# Side-chain preferences of a minibinder against an HD domain protein

The target was an HD domain-containing protein from *Algoriphagus aquimarinus*, possibly one domain of a longer chain.

Target sequence: MQGYRTLRKRVLSNLEANLPKSLTYHALDHTLDVLNVCNQYIRREKLSEEDRYLLRMGAIVHDMGFLKGSSNHEEVGAGMAEIIMKDLGVKPKAIEQVKGLVMATKIPQSPKNHLQRIICDADLDYLGRQDYPEISEKLFEELKNMNVISTPQQWKDLQINFLKAHQYHTPFAIKNREPQKQIWLKKLLAS

Starting sequence of the 65-residue minibinder: MRRRSAAYFGRLFKYLYQFAAALADSGDPLRVDDDGGDSLTARELFERFKRAYERFIAAFRRRRR

Co-folded model of the target and the binder:
Amino acid sequence: MQGYRTLRKRVLSNLEANLPKSLTYHALDHTLDVLNVCNQYIRREKLSEEDRYLLRMGAIVHDMGFLKGSSNHEEVGAGMAEIIMKDLGVKPKAIEQVKGLVMATKIPQSPKNHLQRIICDADLDYLGRQDYPEISEKLFEELKNMNVISTPQQWKDLQINFLKAHQYHTPFAIKNREPQKQIWLKKLLAS
Amino acid sequence: MRRRSAAYFGRLFKYLYQFAAALADSGDPLRVDDDGGDSLTARELFERFKRAYERFIAAFRRRRR
């Protein structure tokens, strides 16, 4: 994965040019979580070397636009990734596939192939995990402090809406993440 | 403590920002009510998320100096 490690370094350098070091570290934590989940799919499904390469590159670059504060996050991020990948000698077909992976994560998600379904599910894996309530509670306090939302009822309503709107795409996530997501949704509806 | 907060902020906040933007762009009539009778539309939520995000980025950029 020589190209992947070089791409990762170039992405970090680009972010440091535009962001404080502490923010770059914290924002990379999500990217590394997504990469970790993608690696689980790679192992579980025994993906080809080419598909592993494409998926890992997609994971590392998928949030570049968001981390730079751009309004067209996925489109800007895909363009930034293309510039770096061309400079690294990545083949045009692989570049287009990675750009497709980035664009697939845009909400509402509409993945068109299996790798796109994997990265979409990896991006939102936590909605169907046991740690979702901890993530939710800590974010609620931050959103109140920033005056984005004001009350527990607003937060409850918002969660119900986005959990209902979300769909997992891969057979693994439908079987192993969707049931837990539904448990969280039912608890919110009953409270 | 700040490190853990930023990690949670980057995960679910990103999804919420994208979700609110998509609803605002589609003209979705979503309203998020509060107990006091006030409600927030998808457009209002998106603008609040956008302002919070921009303040977060701006504050960190200034500290680099």

The site was largely helical. Target Leu139, Leu143, Trp155, Leu158 and Phe162 formed a hydrophobic surface, while Asp63, Glu74 and Asp123 supplied negative charge. The binder lay against it mainly through helices 2 and 3, with further contacts from helix 1 and a short strand. All structures and changes in binding described here were computed, and none was measured. Each variant was made from, and compared with, the best design so far, called the baseline.

## Helix 2 and its flanking contacts

The first variant combined R2E and R48K. Binder Arg2 had no lasting contact, whereas Arg48 lay against target Val148 and hydrogen-bonded to its backbone. The pair was predicted to be deleterious and was discarded. No reliable binding mode emerged; the shorter lysine may have missed the backbone bond, although the charge reversal at position 2 could also have mattered.

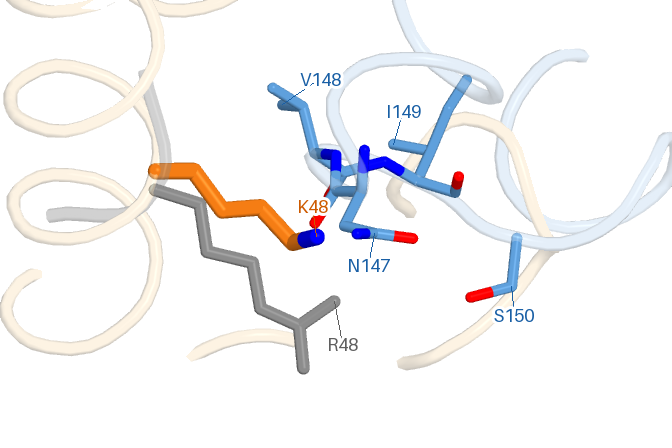
R48K laid onto the baseline pose near target Asn147 to Ser150, with the old side chain gray, the new one orange and target residues blue. Throughout, dashed lines are the polar contacts of just the one model drawn; the text goes by what most predictions agree on, which may be fewer bonds.

Y15D, Q18S and Y53H came next. Binder Tyr15 had lain among target Ile107, Leu124, Leu127 and Phe162, Gln18 had hydrogen-bonded to Glu74, and Tyr53 to the backbone of Phe66 and Gly69. This variant ranked far better and became the baseline. Asp15 formed a hydrogen bond to target Tyr126, Ser18 still touched Ile107, and His53 kept the Phe66 bond. Smaller side chains may have let helix 2 seat more comfortably, despite bringing Asp15 near the like-charged target Asp123, but no single edit could be credited.

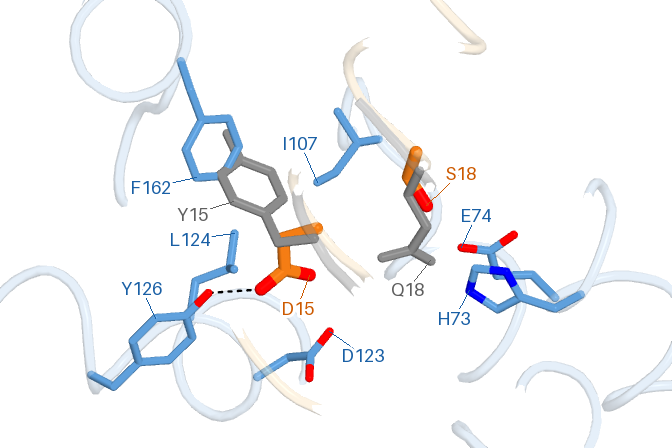
Y15D and Q18S with target His73, Glu74, Ile107, Asp123, Leu124, Tyr126 and Phe162.

Of the binder positions altered by A6R, A21R, S26R and V32I, Ala6 grazed target His26, Ala21 and Ser26 had no stable partner, and Val32 rested on Gln154, Asp157 and Leu158. The modelled interface improved, and all four edits were carried forward. Arg21 made a salt bridge with target Glu74 and bonded to the Ser71 backbone, while binder Ser18 gained a hydrogen bond to His73. The other edited positions gained no partners, so these polar links were a plausible, though unisolated, cause.

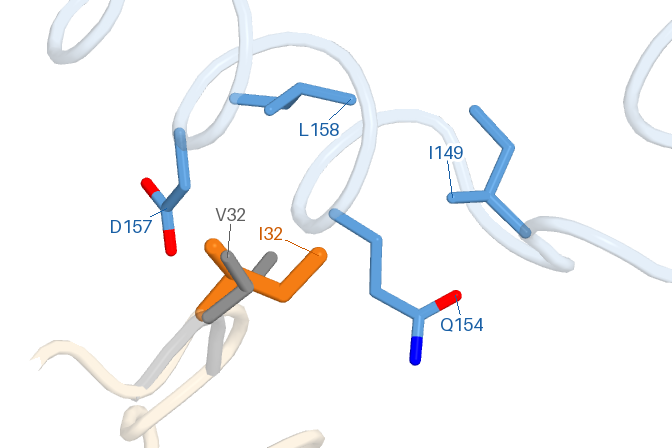
V32I beside target Ile149, Gln154, Asp157 and Leu158.

L12F and R21H changed a binder leucine enclosed by target Tyr126, Ile135, Leu139, Trp155 and Phe162, along with the arginine paired with Glu74. The result was predicted to be neutral, and the baseline stood. Phe12 kept the leucine's neighbours, and His21 kept the Ser71 bond without the salt bridge. The pocket apparently had room for a ring, and the salt bridge seemed dispensable, unless opposing effects cancelled.

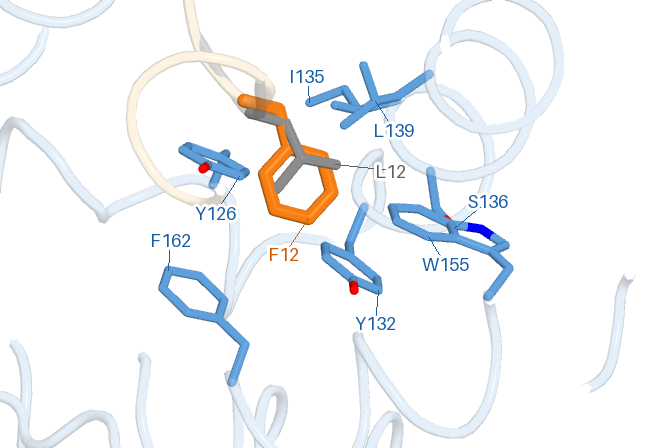
L12F among target Tyr126, Tyr132, Ile135, Ser136, Leu139, Trp155 and Phe162.

## Position 15 and helix 3

R6Q, D15W and Y17S replaced binder Arg6, at the margin of target His26, Asp15, bonded to Tyr126, and Tyr17, which lay on Phe66 and Ser71. The variant was predicted to bind much more weakly. Trp15 reached target Ile107 but lacked the Tyr126 bond, Gln6 and Ser17 held no partner, and binder Ser18 lost its bond to His73. Added bulk at 15, the missing ring at 17, or both may have unsettled the helix.

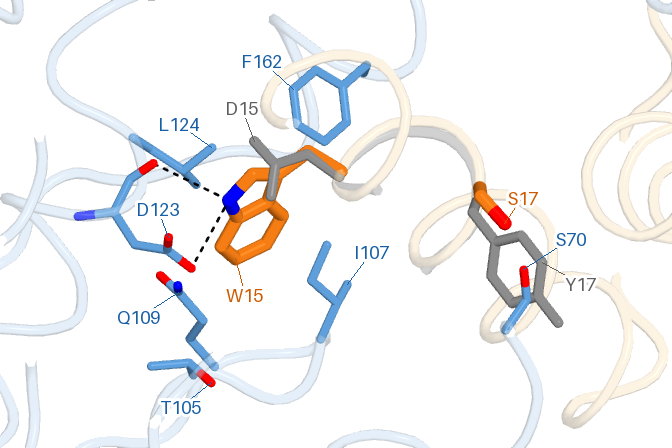
D15W and Y17S near target Ser70, Ile107, Asp123, Leu124 and Phe162.

D15Y restored the original tyrosine in place of the aspartate bonded to target Tyr126. It came with S5V, at a serine skimming Glu142, and R48Y, at the arginine bonded to Val148. The variant ranked far worse and could not be placed with confidence. Crowding at 15 and loss of the arginine's backbone bond were both possible causes.

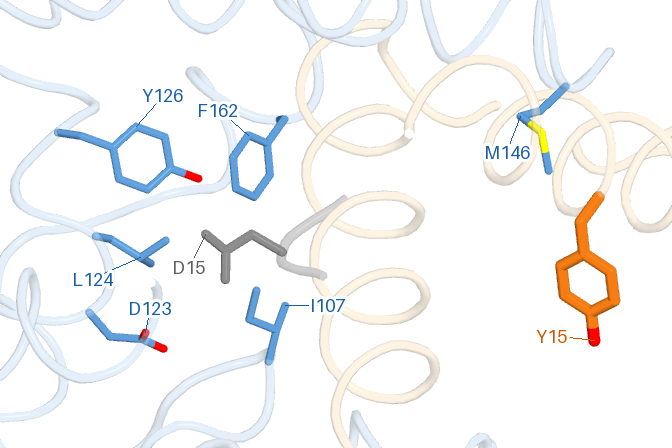
D15Y laid onto the baseline pose, with target Ile107, Asp123, Leu124, Tyr126, Met146 and Phe162.

D15I again removed the aspartate, now alongside F19L and L45K. Binder Phe19 had covered target Leu158, Asn161, Phe162 and Ala165, and Leu45 also met Leu158. The edits were predicted to be strongly deleterious, leaving the binding mode unresolved. Isoleucine could not replace the hydrogen bond to Tyr126, and a smaller side chain and a new charge probably weakened the packing around Leu158.

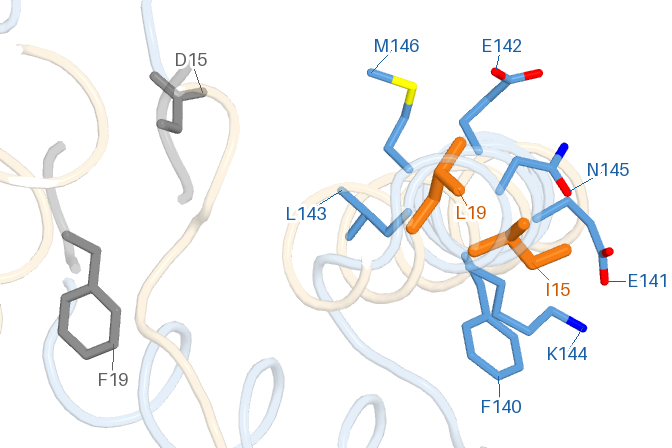
F19L and D15I laid onto the baseline pose, with target Phe140 to Met146.

R2E reappeared with H53I. Binder Arg2 was still unengaged, while His53 sat against target Phe66 and Gly69 and bonded to the Phe66 backbone. The variant ranked far worse, with no dependable pose. An isoleucine side chain cannot form that bond, but since both variants containing Glu2 had fared poorly, the loss could not be assigned to position 53 alone.

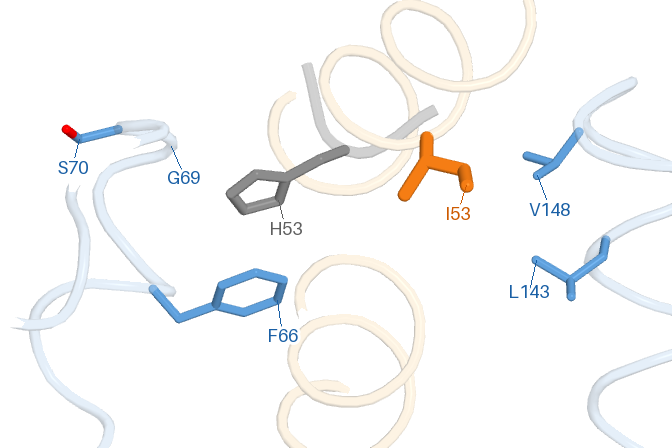
H53I laid onto the baseline pose near target Phe66, Gly69, Ser70, Leu143 and Val148.

## The amino terminus and the strands

M1D and S5R introduced charges at binder Met1, which had no regular partner, and Ser5, which only brushed target Glu142. The ranking was essentially unchanged, and neither edit was kept. Asp1 stayed free and Arg5 remained marginal to Glu142, suggesting that a nearby opposite charge offered little without a settled pairing.

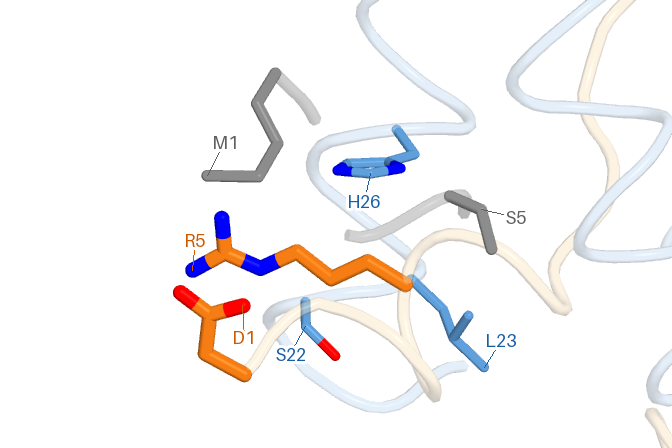
S5R and M1D, with the baseline binder laid onto the variant's pose, near target Ser22, Leu23 and His26.

L30Y and L40S altered binder Leu30, a loop residue on target Asn161, and Leu40, a strand residue lightly touching Val148 and Gln154. Predicted binding weakened sharply, and no trustworthy complex was obtained. Such modest contacts did not explain the loss; the leucines may have supported the binder's own fold.

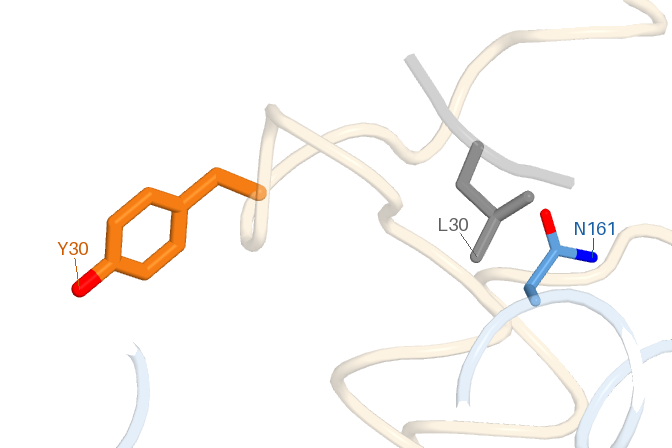
L30Y laid onto the baseline pose beside target Asn161.

## The aromatic face of helices 2 and 3

R6K, F13M, F49Y and H53N were tested together. Binder Arg6 was peripheral, but Phe13 contacted target Phe66, Leu139 and Leu143, Phe49 contacted Leu143, Val148 and Leu158, and His53 bonded to Phe66. The modelled interface deteriorated markedly. Met13 retained only a slight touch on Leu139, Tyr49 lost Leu158, Asn53 lost the backbone bond, and binder Leu12 parted from Trp155. Individually conservative edits had apparently combined to loosen the core.

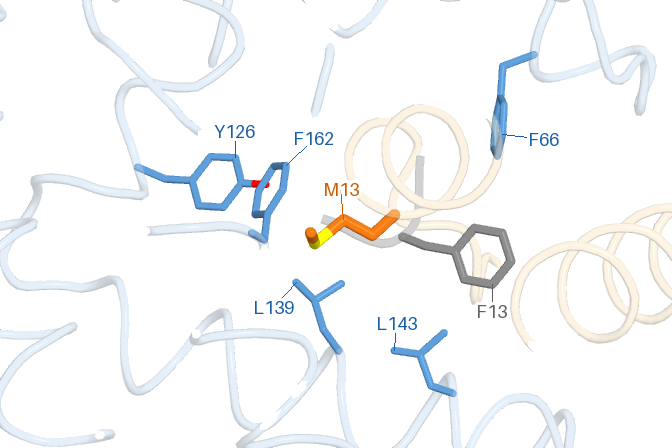
F13M among target Phe66, Tyr126, Leu139, Leu143 and Phe162.

The next variant carried L16K, F19W, F46M and R55H. Binder Leu16 had nestled against target Trp155, Leu158 and Phe162, with Phe19 alongside, while Phe46 and Arg55 merely grazed Ser71 and Met146, respectively. It ranked far worse, and its placement was uncertain. Burying a lysine among hydrophobic side chains was a likely cost, perhaps compounded by the larger ring at 19.

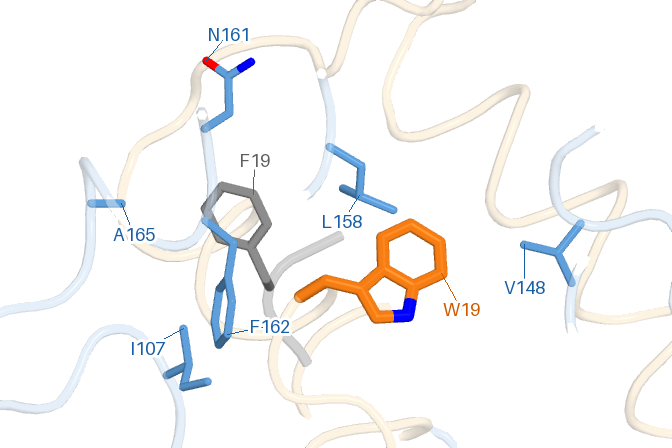
F19W laid onto the baseline pose near target Ile107, Val148, Leu158, Asn161, Phe162 and Ala165.

D33H, D34R, F49D and R55L changed binder Asp33, linked to target Asp157 by a backbone hydrogen bond, the unengaged Asp34, the core residue Phe49 and the peripheral Arg55. The set was predicted to be highly deleterious and gave no credible pose. F49D was the likeliest cause, since a carboxylate is poorly suited to target Leu143, Val148 and Leu158, though it was not tested alone.

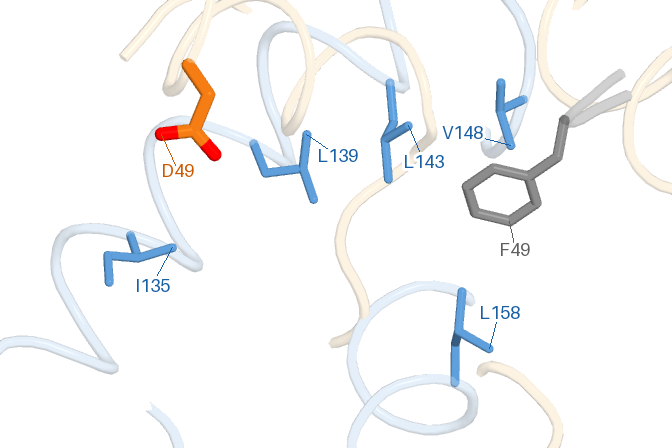
F49D laid onto the baseline pose near target Ile135, Leu139, Leu143, Val148 and Leu158.

R2Y, L12F, F19W and L45Q involved the free binder Arg2, Leu12 in its pocket, and Phe19 and Leu45, both on target Leu158. Much weaker binding was predicted, without a well-defined complex. As Phe12 had been tolerated earlier, suspicion fell mainly on the bulkier Trp19 and polar Gln45 beside Leu158.

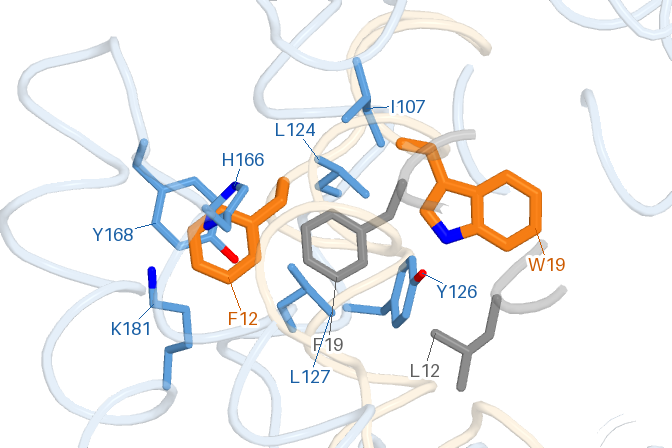
F19W and L12F laid onto the baseline pose, with target Ile107, Leu124, Tyr126, Leu127, His166, Tyr168 and Lys181.

## The polar rim and the entry to helix 2

R2Y was then combined with F9L and D33E. Neither Arg2 nor Phe9 held a persistent contact in this baseline, and binder Asp33 made its backbone bond to target Asp157, close to that residue's like charge. The edits were predicted to be neutral and were not retained. Tyr2 and Leu9 remained unengaged, and Glu33 preserved the bond while avoiding the close approach of charges. That repulsion had probably cost little.

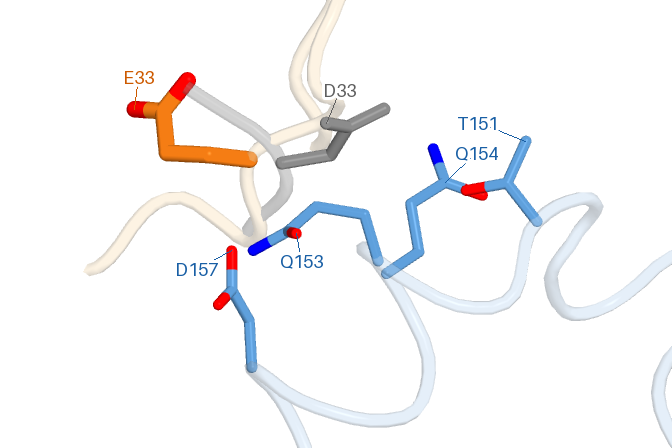
D33E beside target Thr151, Gln153, Gln154 and Asp157.

S18Q and F46Y replaced binder Ser18, which bonded to target His73 and touched Ile107, and Phe46, at the fringe of Ser71. The variant ranked level with the baseline, which was kept. Gln18 added hydrogen bonds to Glu74 and the Ile107 backbone, but binder Arg11, Tyr17 and Ala22 each lost some packing, possibly offsetting them. This tolerance suggested that the earlier large gain owed more to Y15D or Y53H than to Q18S.

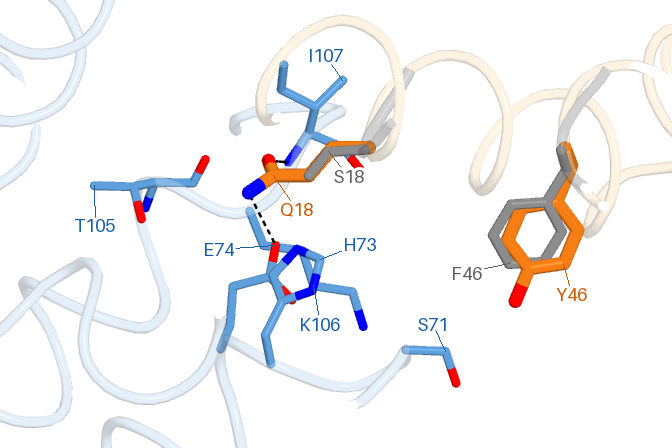
S18Q and F46Y with target Ser71, His73, Glu74, Thr105, Lys106 and Ile107.

G10N and R64A changed binder Gly10, in the loop before helix 2, and Arg64, near the carboxyl terminus; these only brushed target His30 and Pro20, respectively. The pair was predicted to be beneficial and became the baseline. Asn10 hydrogen-bonded to the backbone of target Ile135 and lay on Leu139, Ala64 settled against Pro20, and binder Ala7 met Glu142. The asparagine may have anchored a flexible junction, although the two edits were not separated.

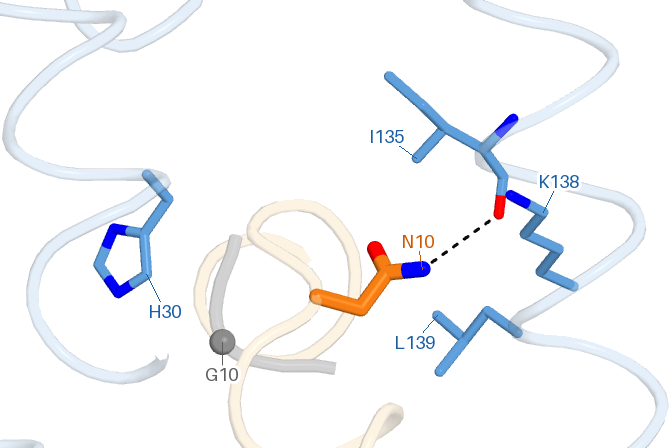
G10N near target His30, Ile135, Lys138 and Leu139.

R2A, R11Q, F13H and D34Y followed. Binder Arg2 now hydrogen-bonded to target His26, Arg11 formed a salt bridge with target Asp33, Phe13 lay among Phe66, Leu139, Leu143 and Met146, and Asp34 skirted Thr151 and Gln154. The variant ranked far worse and yielded no reliable pose, so the baseline stood. Removing the salt bridge while making a core ring more polar probably contributed.

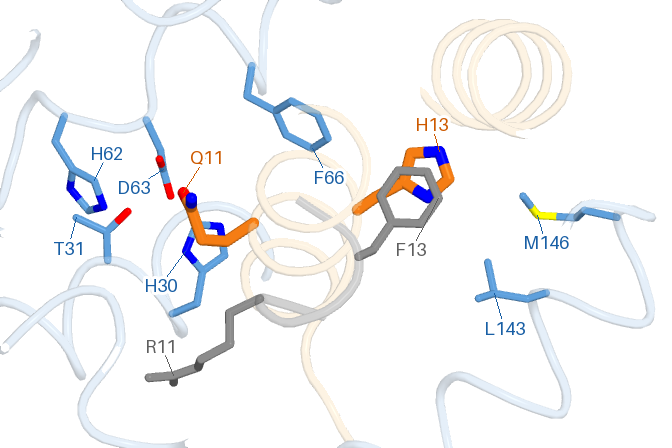
R11Q and F13H laid onto the baseline pose near target His30, His62, Asp63, Phe66, Leu143 and Met146.

## What the target wants from a binder

The best design carried A6R, G10N, Y15D, Q18S, A21R, S26R, V32I, Y53H and R64A. It ranked far better than the start, and its interface was predicted with confidence.

Final sequence: MRRRSRAYFNRLFKDLYSFARALADRGDPLRIDDDGGDSLTARELFERFKRAHERFIAAFRRRAR

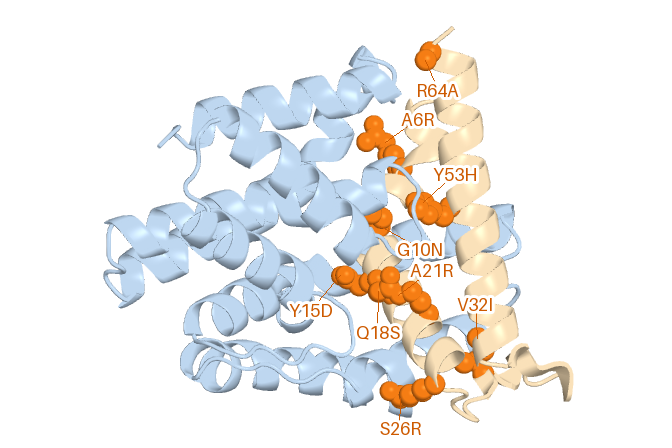
The final complex, with the target pale blue, the binder pale orange and side chains that differ from the start as orange spheres.

The predictions favored a hydrophobic core of binder Leu12, Phe13, Leu16, Phe19, Leu45 and Phe49 against target Leu139, Leu143, Trp155, Leu158 and Phe162. Position 12 also accepted phenylalanine. Around this core they favored polar side chains able to reach specific partners: Asp15 for target Tyr126, and Asn10, Arg48 and His53 for the backbone of Ile135, Val148 and Phe66, respectively. Binder Arg11 paired with target Asp33, and Lys14, never varied, with Asp63 and Asp123. Binder positions 1, 5, 18, 21 and 33 appeared more permissive.

Because edits always came in groups, these preferences remained inferences. The predictions argued against charged or polar residues in the core, large or hydrophobic residues at 15, replacement of Phe19, and loss of the backbone bonds from 48 and 53. They also advised caution with Glu2 and with replacing Tyr17, Leu30 or Leu40.